A phenylalanine lies in the middle of this site, on a helical surface with lysines to one side and a second phenylalanine and a methionine to the other. The target is a DUF4219 domain-containing protein from rosids, and its partner is a 74-residue minibinder that meets it mainly through its first and third helices. All structures and binding outcomes here are computer predictions, not measurements.

Target sequence: MEAETNFSQIFPPIFDGESYDLWAVRMEAYLEGLDLWEAVEEDYDVSALPNNPTVAQMKIHKEKKIKKAKAKSCLFACVSQNVFTRIMTLKSAKIIWDYLKE

Starting binder: SPYEQLVRVVIELLEEIIELTENGRLRRQTERALEMVKTGELSDPRDMIRELRRLLFKWALAGTESDEEVDAIN

A model of the two together, with the target as the first chain:
């Protein structure tokens, strides 16, 4: 009986189209705790690698790609099914975040 | 169709997890979900979205939790 309570305490609030301001405050803090808020707020561009990338360039590129993808994924996980179907084709966490403000 | 678009997006997102995750357990779970979507074993839109969101959330947590046993002692 306790498993569902513990499980639901782990998940952030789900945005269902209502109370955006309350949800957004919690969601931003949640993303910041996961170290993903930068990928939402700055929407940094994950540029294509140059033709002969260094090892360091490849590592940074991969890390940035992963964080952007995780931020998008987290937002998809934190909206209702109805909201998900409206945002599912948006390509970045920032685009999604800006959409939800409306 | 809206259903076909949903399935395409679900597949794309599952494939993204598989490509980018360093967690072997999550990769295997995601590959299983992807196969179920492709074969039609997981075809109800509510169930697809629920399973997709579960895996997306686990992926977001994988880099911040102590349960990353993929880096086992060996």

The first design makes the swap A60L in the binder's third helix, where alanine rests against target Cys74. Variant A60L is annotated as preserving predicted affinity. Leucine keeps that contact and also reaches target Lys70, apparently without benefit, so alanine stays.

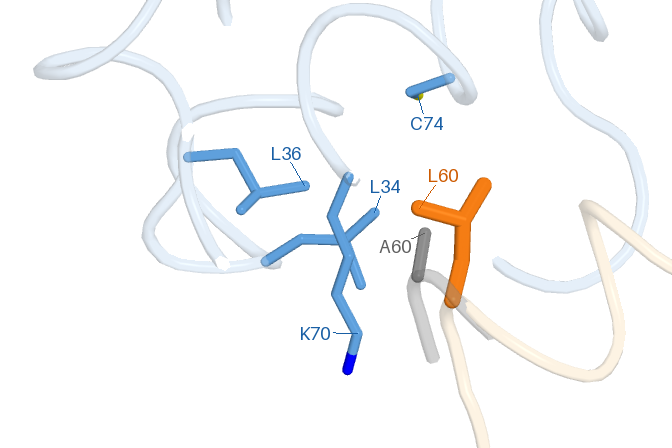
A60L beside target Lys70 and Cys74, with the old side chain gray, the new one orange and target residues blue. Each close-up shows one of several predicted models, with close polar atoms joined by dashes; some don't hold up in repeat predictions, and the text doesn't count them.

A60V puts a branched side chain in place of the same alanine. If I had to sum up its predicted effect in a word, it'd be neutral. Valine touches target Ser73 and Cys74, suggesting spare room that brings little reward when filled.

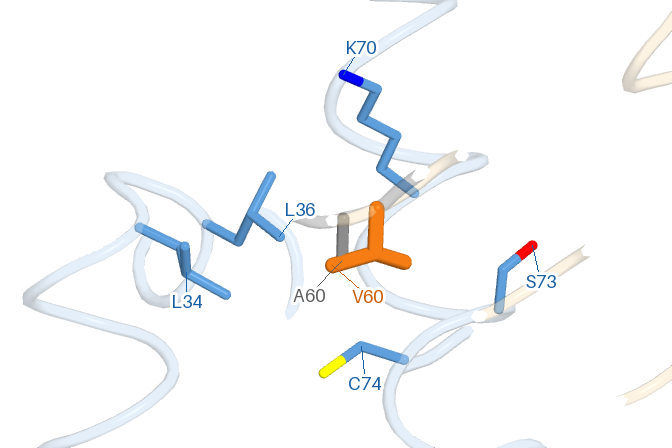
A60V with target Lys70, Ser73 and Cys74.

F57I replaces a binder ring that spreads across target Ile10, Phe11, Pro12, Tyr30 and Ala77. Bottom line on F57I: predicted binding is about the same. Isoleucine retains only Pro12 and Ala77, while binder Leu56 also picks up Ala77. The ring's outlying contacts seem to contribute little.

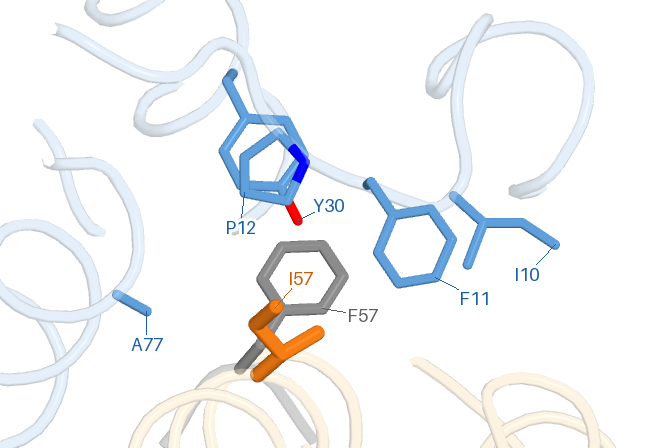
F57I among target Ile10, Phe11, Pro12, Tyr30 and Ala77.

R53I/F57S changes that ring together with binder Arg53, which leans on target Ala77 and hydrogen-bonds to the backbone of Ala77 and Val79. Modeled together, these swaps appear to leave binding unaffected. Ile53 meets target Ala77 and Phe84, Ser57 only grazes Ala77, and binder Ala60 and Leu61 gain contact with target Ser73 and Cys74, respectively. New packing may offset the losses. The starting sequence remains the best design so far.

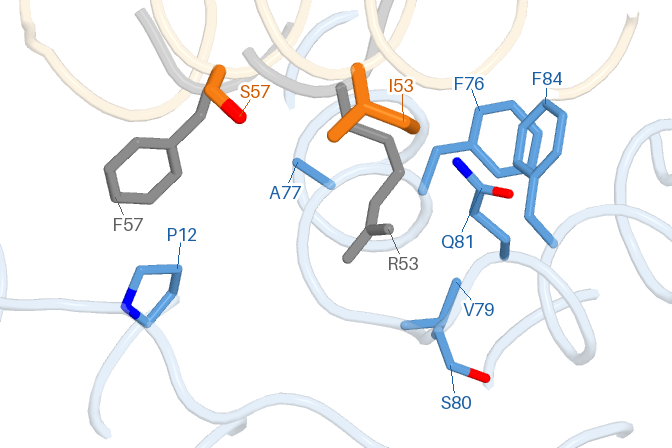
R53I/F57S near target Pro12, Ala77, Val79 and Phe84.

L13V/L61F alters two binder leucines: Leu13, on the first helix against target Phe76 and Phe84, and Leu61, on the third against target Leu34. This variant is annotated as lowering predicted affinity. The shorter valine reaches only Phe76, and Phe61 finds no lasting contact. Lost hydrophobic packing is a likely cause, though either swap could be responsible, and both are dropped.

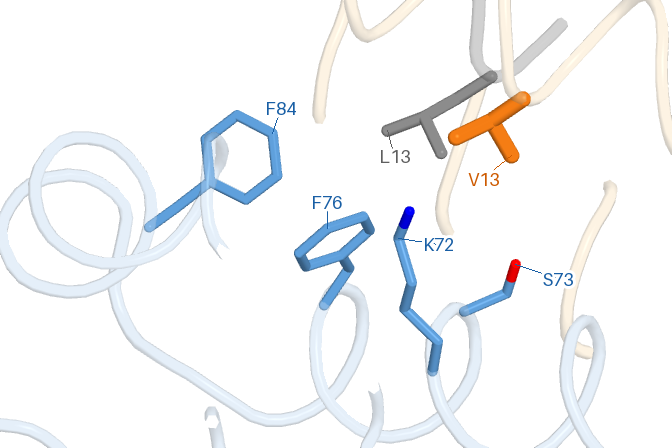
L13V facing target Phe76 and Phe84.

T64L changes a binder loop threonine that just brushes target Leu34. In a word, the prediction is neutral. Leucine settles against Leu34, but binder Arg53 loses its packing with target Ala77, and binder Phe57 leaves target Tyr30, so gains and losses may cancel.

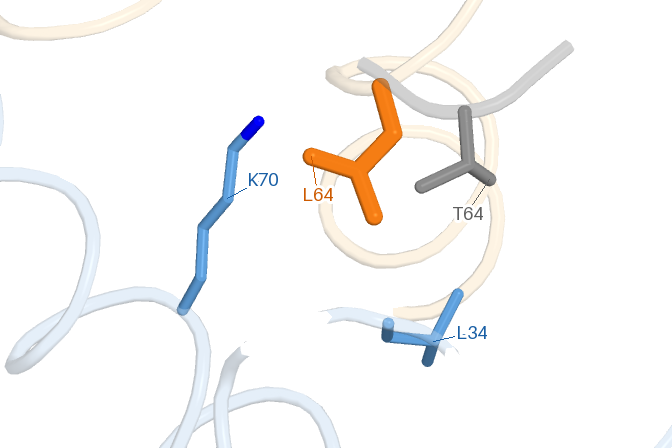
T64L next to target Leu34 and Lys70.

P45Y replaces a proline in the binder's third helix that scarcely reaches target Gln81. Bottom line on P45Y: computed binding is essentially unaffected. Tyrosine makes no consistent target contact, probably because this position lies at the margin of the interface.

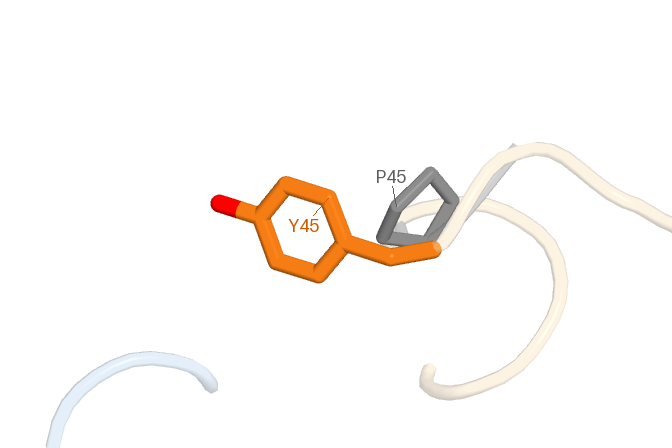
P45Y, with no target residue near enough to be drawn.

Q5T shortens a first-helix glutamine lying against target Met88 and Thr89. As modeled, it appears to leave binding where it was. Threonine holds on to Met88 alone, which suggests that the Thr89 contact is dispensable.

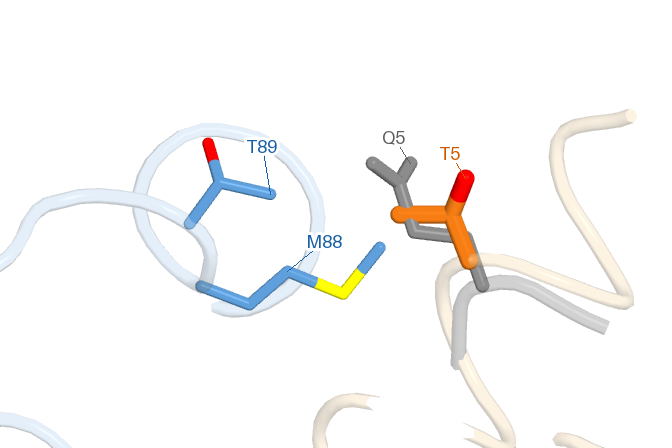
Q5T beside target Met88 and Thr89.

A60S adds a hydroxyl to the binder alanine facing target Cys74. The variant is annotated as affinity-preserving in the prediction. Serine keeps the same partner. Since alanine, leucine, valine and serine all fare alike, this position seems fairly indifferent to size and mild polarity.

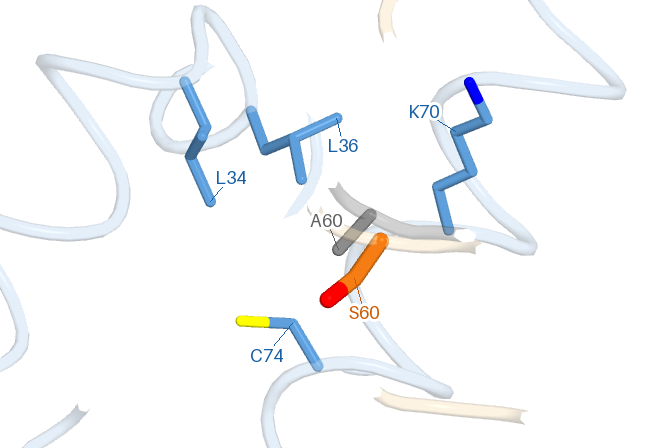
A60S with target Leu34, Leu36, Lys70 and Cys74.

V9I enlarges a first-helix valine that touches target Met88. My one-word summary of the predicted effect is neutral. Isoleucine meets the same methionine, and its extra carbon apparently finds nothing new. No swap has yet been carried forward.

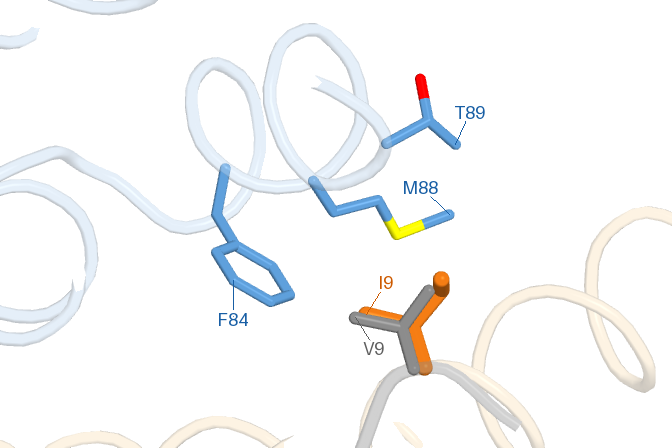
V9I near target Phe84, Met88 and Thr89.

R53Q puts a neutral amide in place of the binder arginine that bonds to the backbone of target Ala77 and Val79. Bottom line on R53Q: improved predicted binding. Glutamine still lies against Ala77, but its hydrogen bonds go to the backbone of target Phe76 and Val79. Its length and amide may fit this helix end better than the long, charged arginine does. Although binder Glu16 loses target Ala69 and binder Phe57 loses target Phe11, this becomes the best design so far.

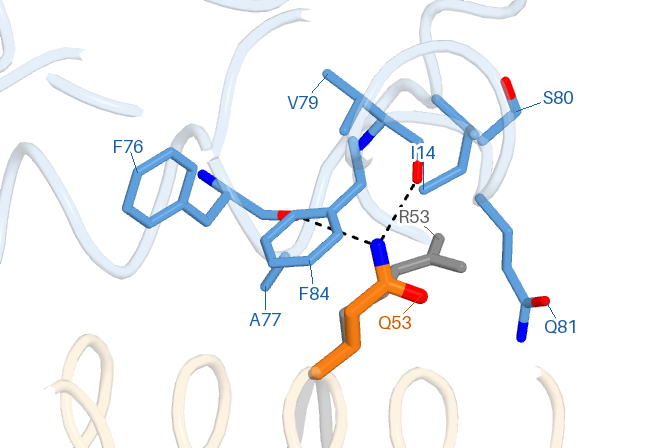
R53Q alongside target Phe76, Ala77 and Val79.

W59F, added on top of R53Q, shrinks a third-helix tryptophan that covers target Ala69, Lys70 and Ser73. What is modeled here appears to enhance binding. Phenylalanine keeps Ala69 and Lys70 and gives up Ser73, while binder Leu20 gains contact with target Lys65. The smaller ring may let the helices settle together more comfortably, though the contacts alone do not establish this. The best design so far is now R53Q/W59F.

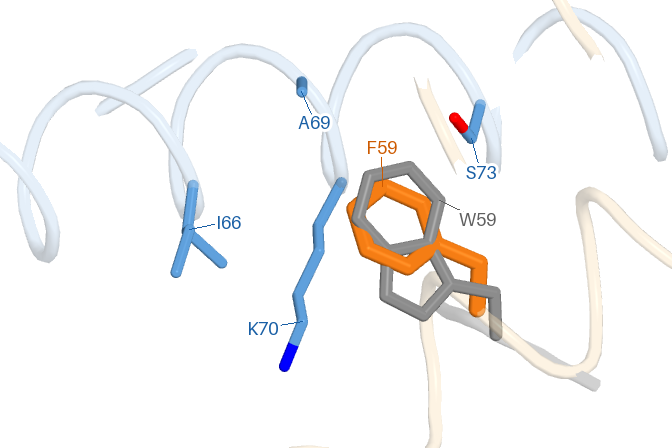
W59F against target Ala69, Lys70 and Ser73.

I49L/L56R changes binder Ile49, which contacts target Gln81 and Phe84, and binder Leu56, which sits against target Ser73 and Phe76. The pair is annotated as lowering predicted affinity. Leu49 adds target Met88. Arg56 keeps the old packing and hydrogen-bonds to Ser73, but brings its positive charge close to target Lys72. Other contacts shift too, including the loss of target Phe84 by binder Leu13. Charge repulsion is a plausible cause, though neither swap is tested alone, and neither is kept.

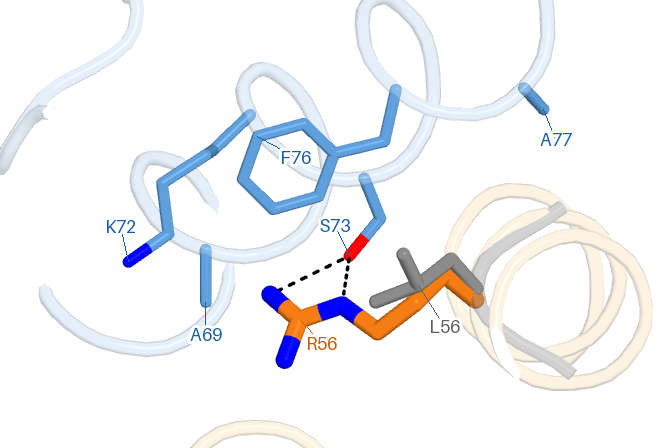
L56R near target Lys72, Ser73 and Phe76.

Q53N takes one methylene out of the binder glutamine bonded to the backbone of target Phe76 and Val79. If I had to sum up the prediction in a word, it'd be worse. Asparagine still touches target Ala77 but makes neither hydrogen bond, so the same amide is probably now too short to reach. Binder Leu13 and Phe57 also lose target Phe84 and Cys78, respectively. Glutamine stays.

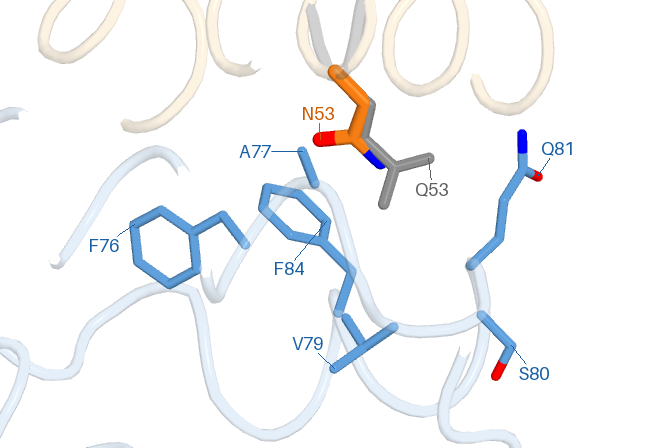
Q53N beside target Phe76, Ala77 and Val79.

A62Q lengthens a binder loop alanine in glancing contact with target Lys70. Bottom line on A62Q: no real change in predicted binding. Gln62 hydrogen-bonds to Lys70 through its own backbone, which needs no particular side chain and may explain why glutamine adds little. The swap is left behind.

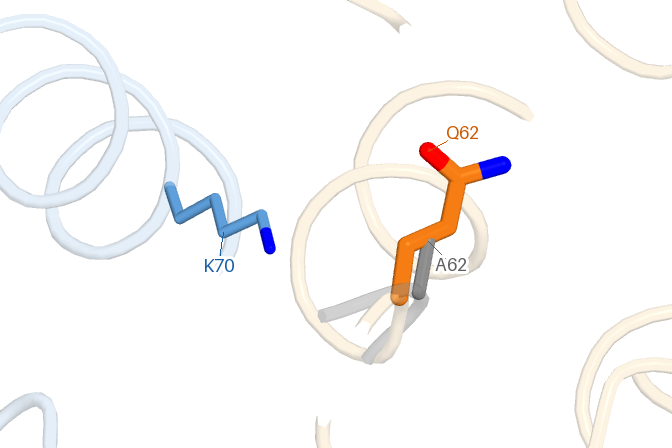
A62Q next to target Lys70.

Q53N/T64D again shortens the backbone-binding glutamine and also places an acid at binder Thr64, which now rests against target Leu34. This combination, as modeled, appears to impair binding. Asn53 again lacks the hydrogen bonds, and Asp64 has no stable target partner. Q53N is unfavorable alone and could account for the result, leaving the aspartate's effect uncertain. R53Q/W59F remains the best design so far.

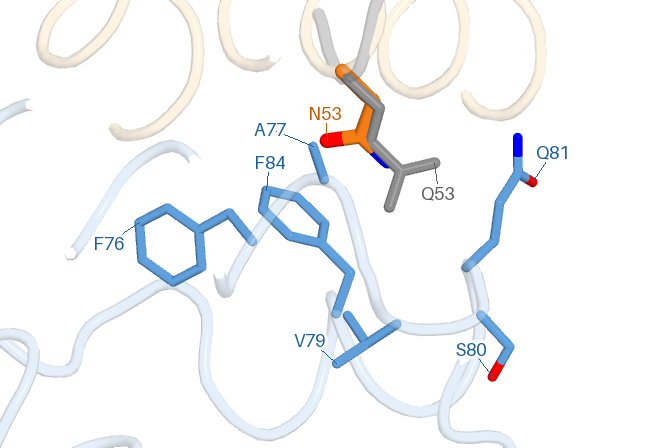
Q53N, from the paired swap, with target Phe76, Ala77 and Val79.

L56M/E65R changes the binder leucine against target Ser73 and Phe76 and reverses the charge of a binder loop glutamate that touches target Phe7. The variant is annotated as enhancing predicted affinity. Met56 keeps leucine's partners, Arg65 only skims target Tyr30, and binder Glu16 regains target Ala69. Flexible methionine may fit this surface more closely, or the charge reversal may suit the surroundings. The contacts do not decide between these explanations, and both swaps are kept.

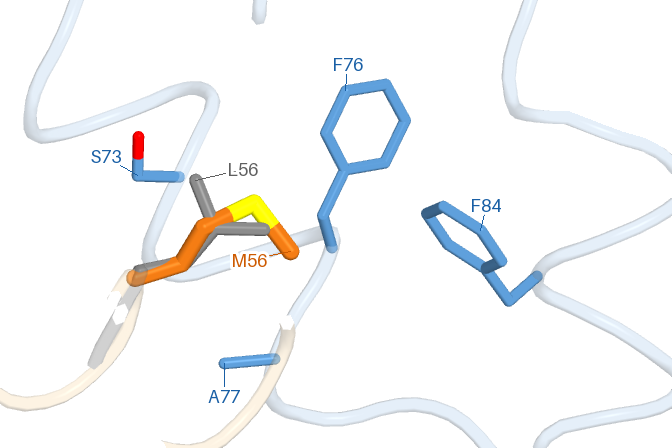
L56M facing target Ser73, Phe76 and Ala77.

The best design overall is R53Q/W59F/L56M/E65R. It ranks far above the start in predicted binding, and its interface is modeled with confidence.

Final binder: SPYEQLVRVVIELLEEIIELTENGRLRRQTERALEMVKTGELSDPRDMIRELQRLMFKFALAGTRSDEEVDAIN

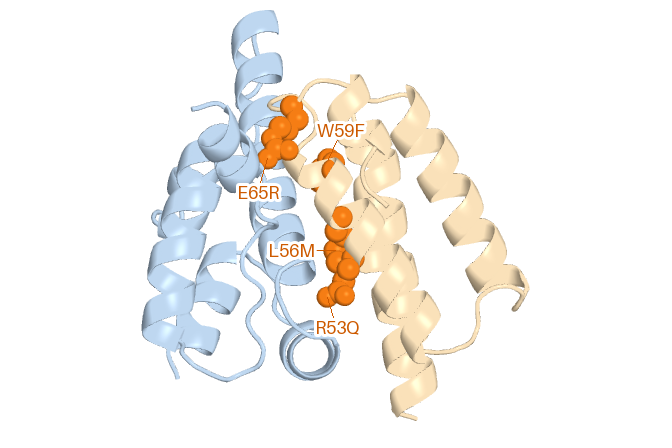
The whole final complex, with the target pale blue, the binder pale orange and side chains that differ from the start as orange spheres.

Against this target, the predictions favor a hydrophobic face built from two helices. Binder Leu13, Ile49, Leu52 and Met56 cover target Phe76 and Phe84, while binder Leu6 and Val9 meet target Met88. At the edge, binder Glu16 and Glu19 form salt bridges with target Lys72 and Lys65, though neither glutamate is varied here. The clearest preferences are glutamine at binder position 53, long enough to reach the target backbone at Phe76 and Val79, and phenylalanine over tryptophan at position 59. Methionine at 56 and arginine at 65 are favored as a pair.

Binder positions 5, 9, 45, 57, 60 and 62 tolerate the swaps tried, and an extra contact does not reliably help. The predictions argue against shortening binder Gln53 to asparagine. Less certainly, because the evidence comes from paired swaps, they also disfavor a positive charge at position 56 beside target Lys72, a smaller side chain at 13 and a bulky ring at 61.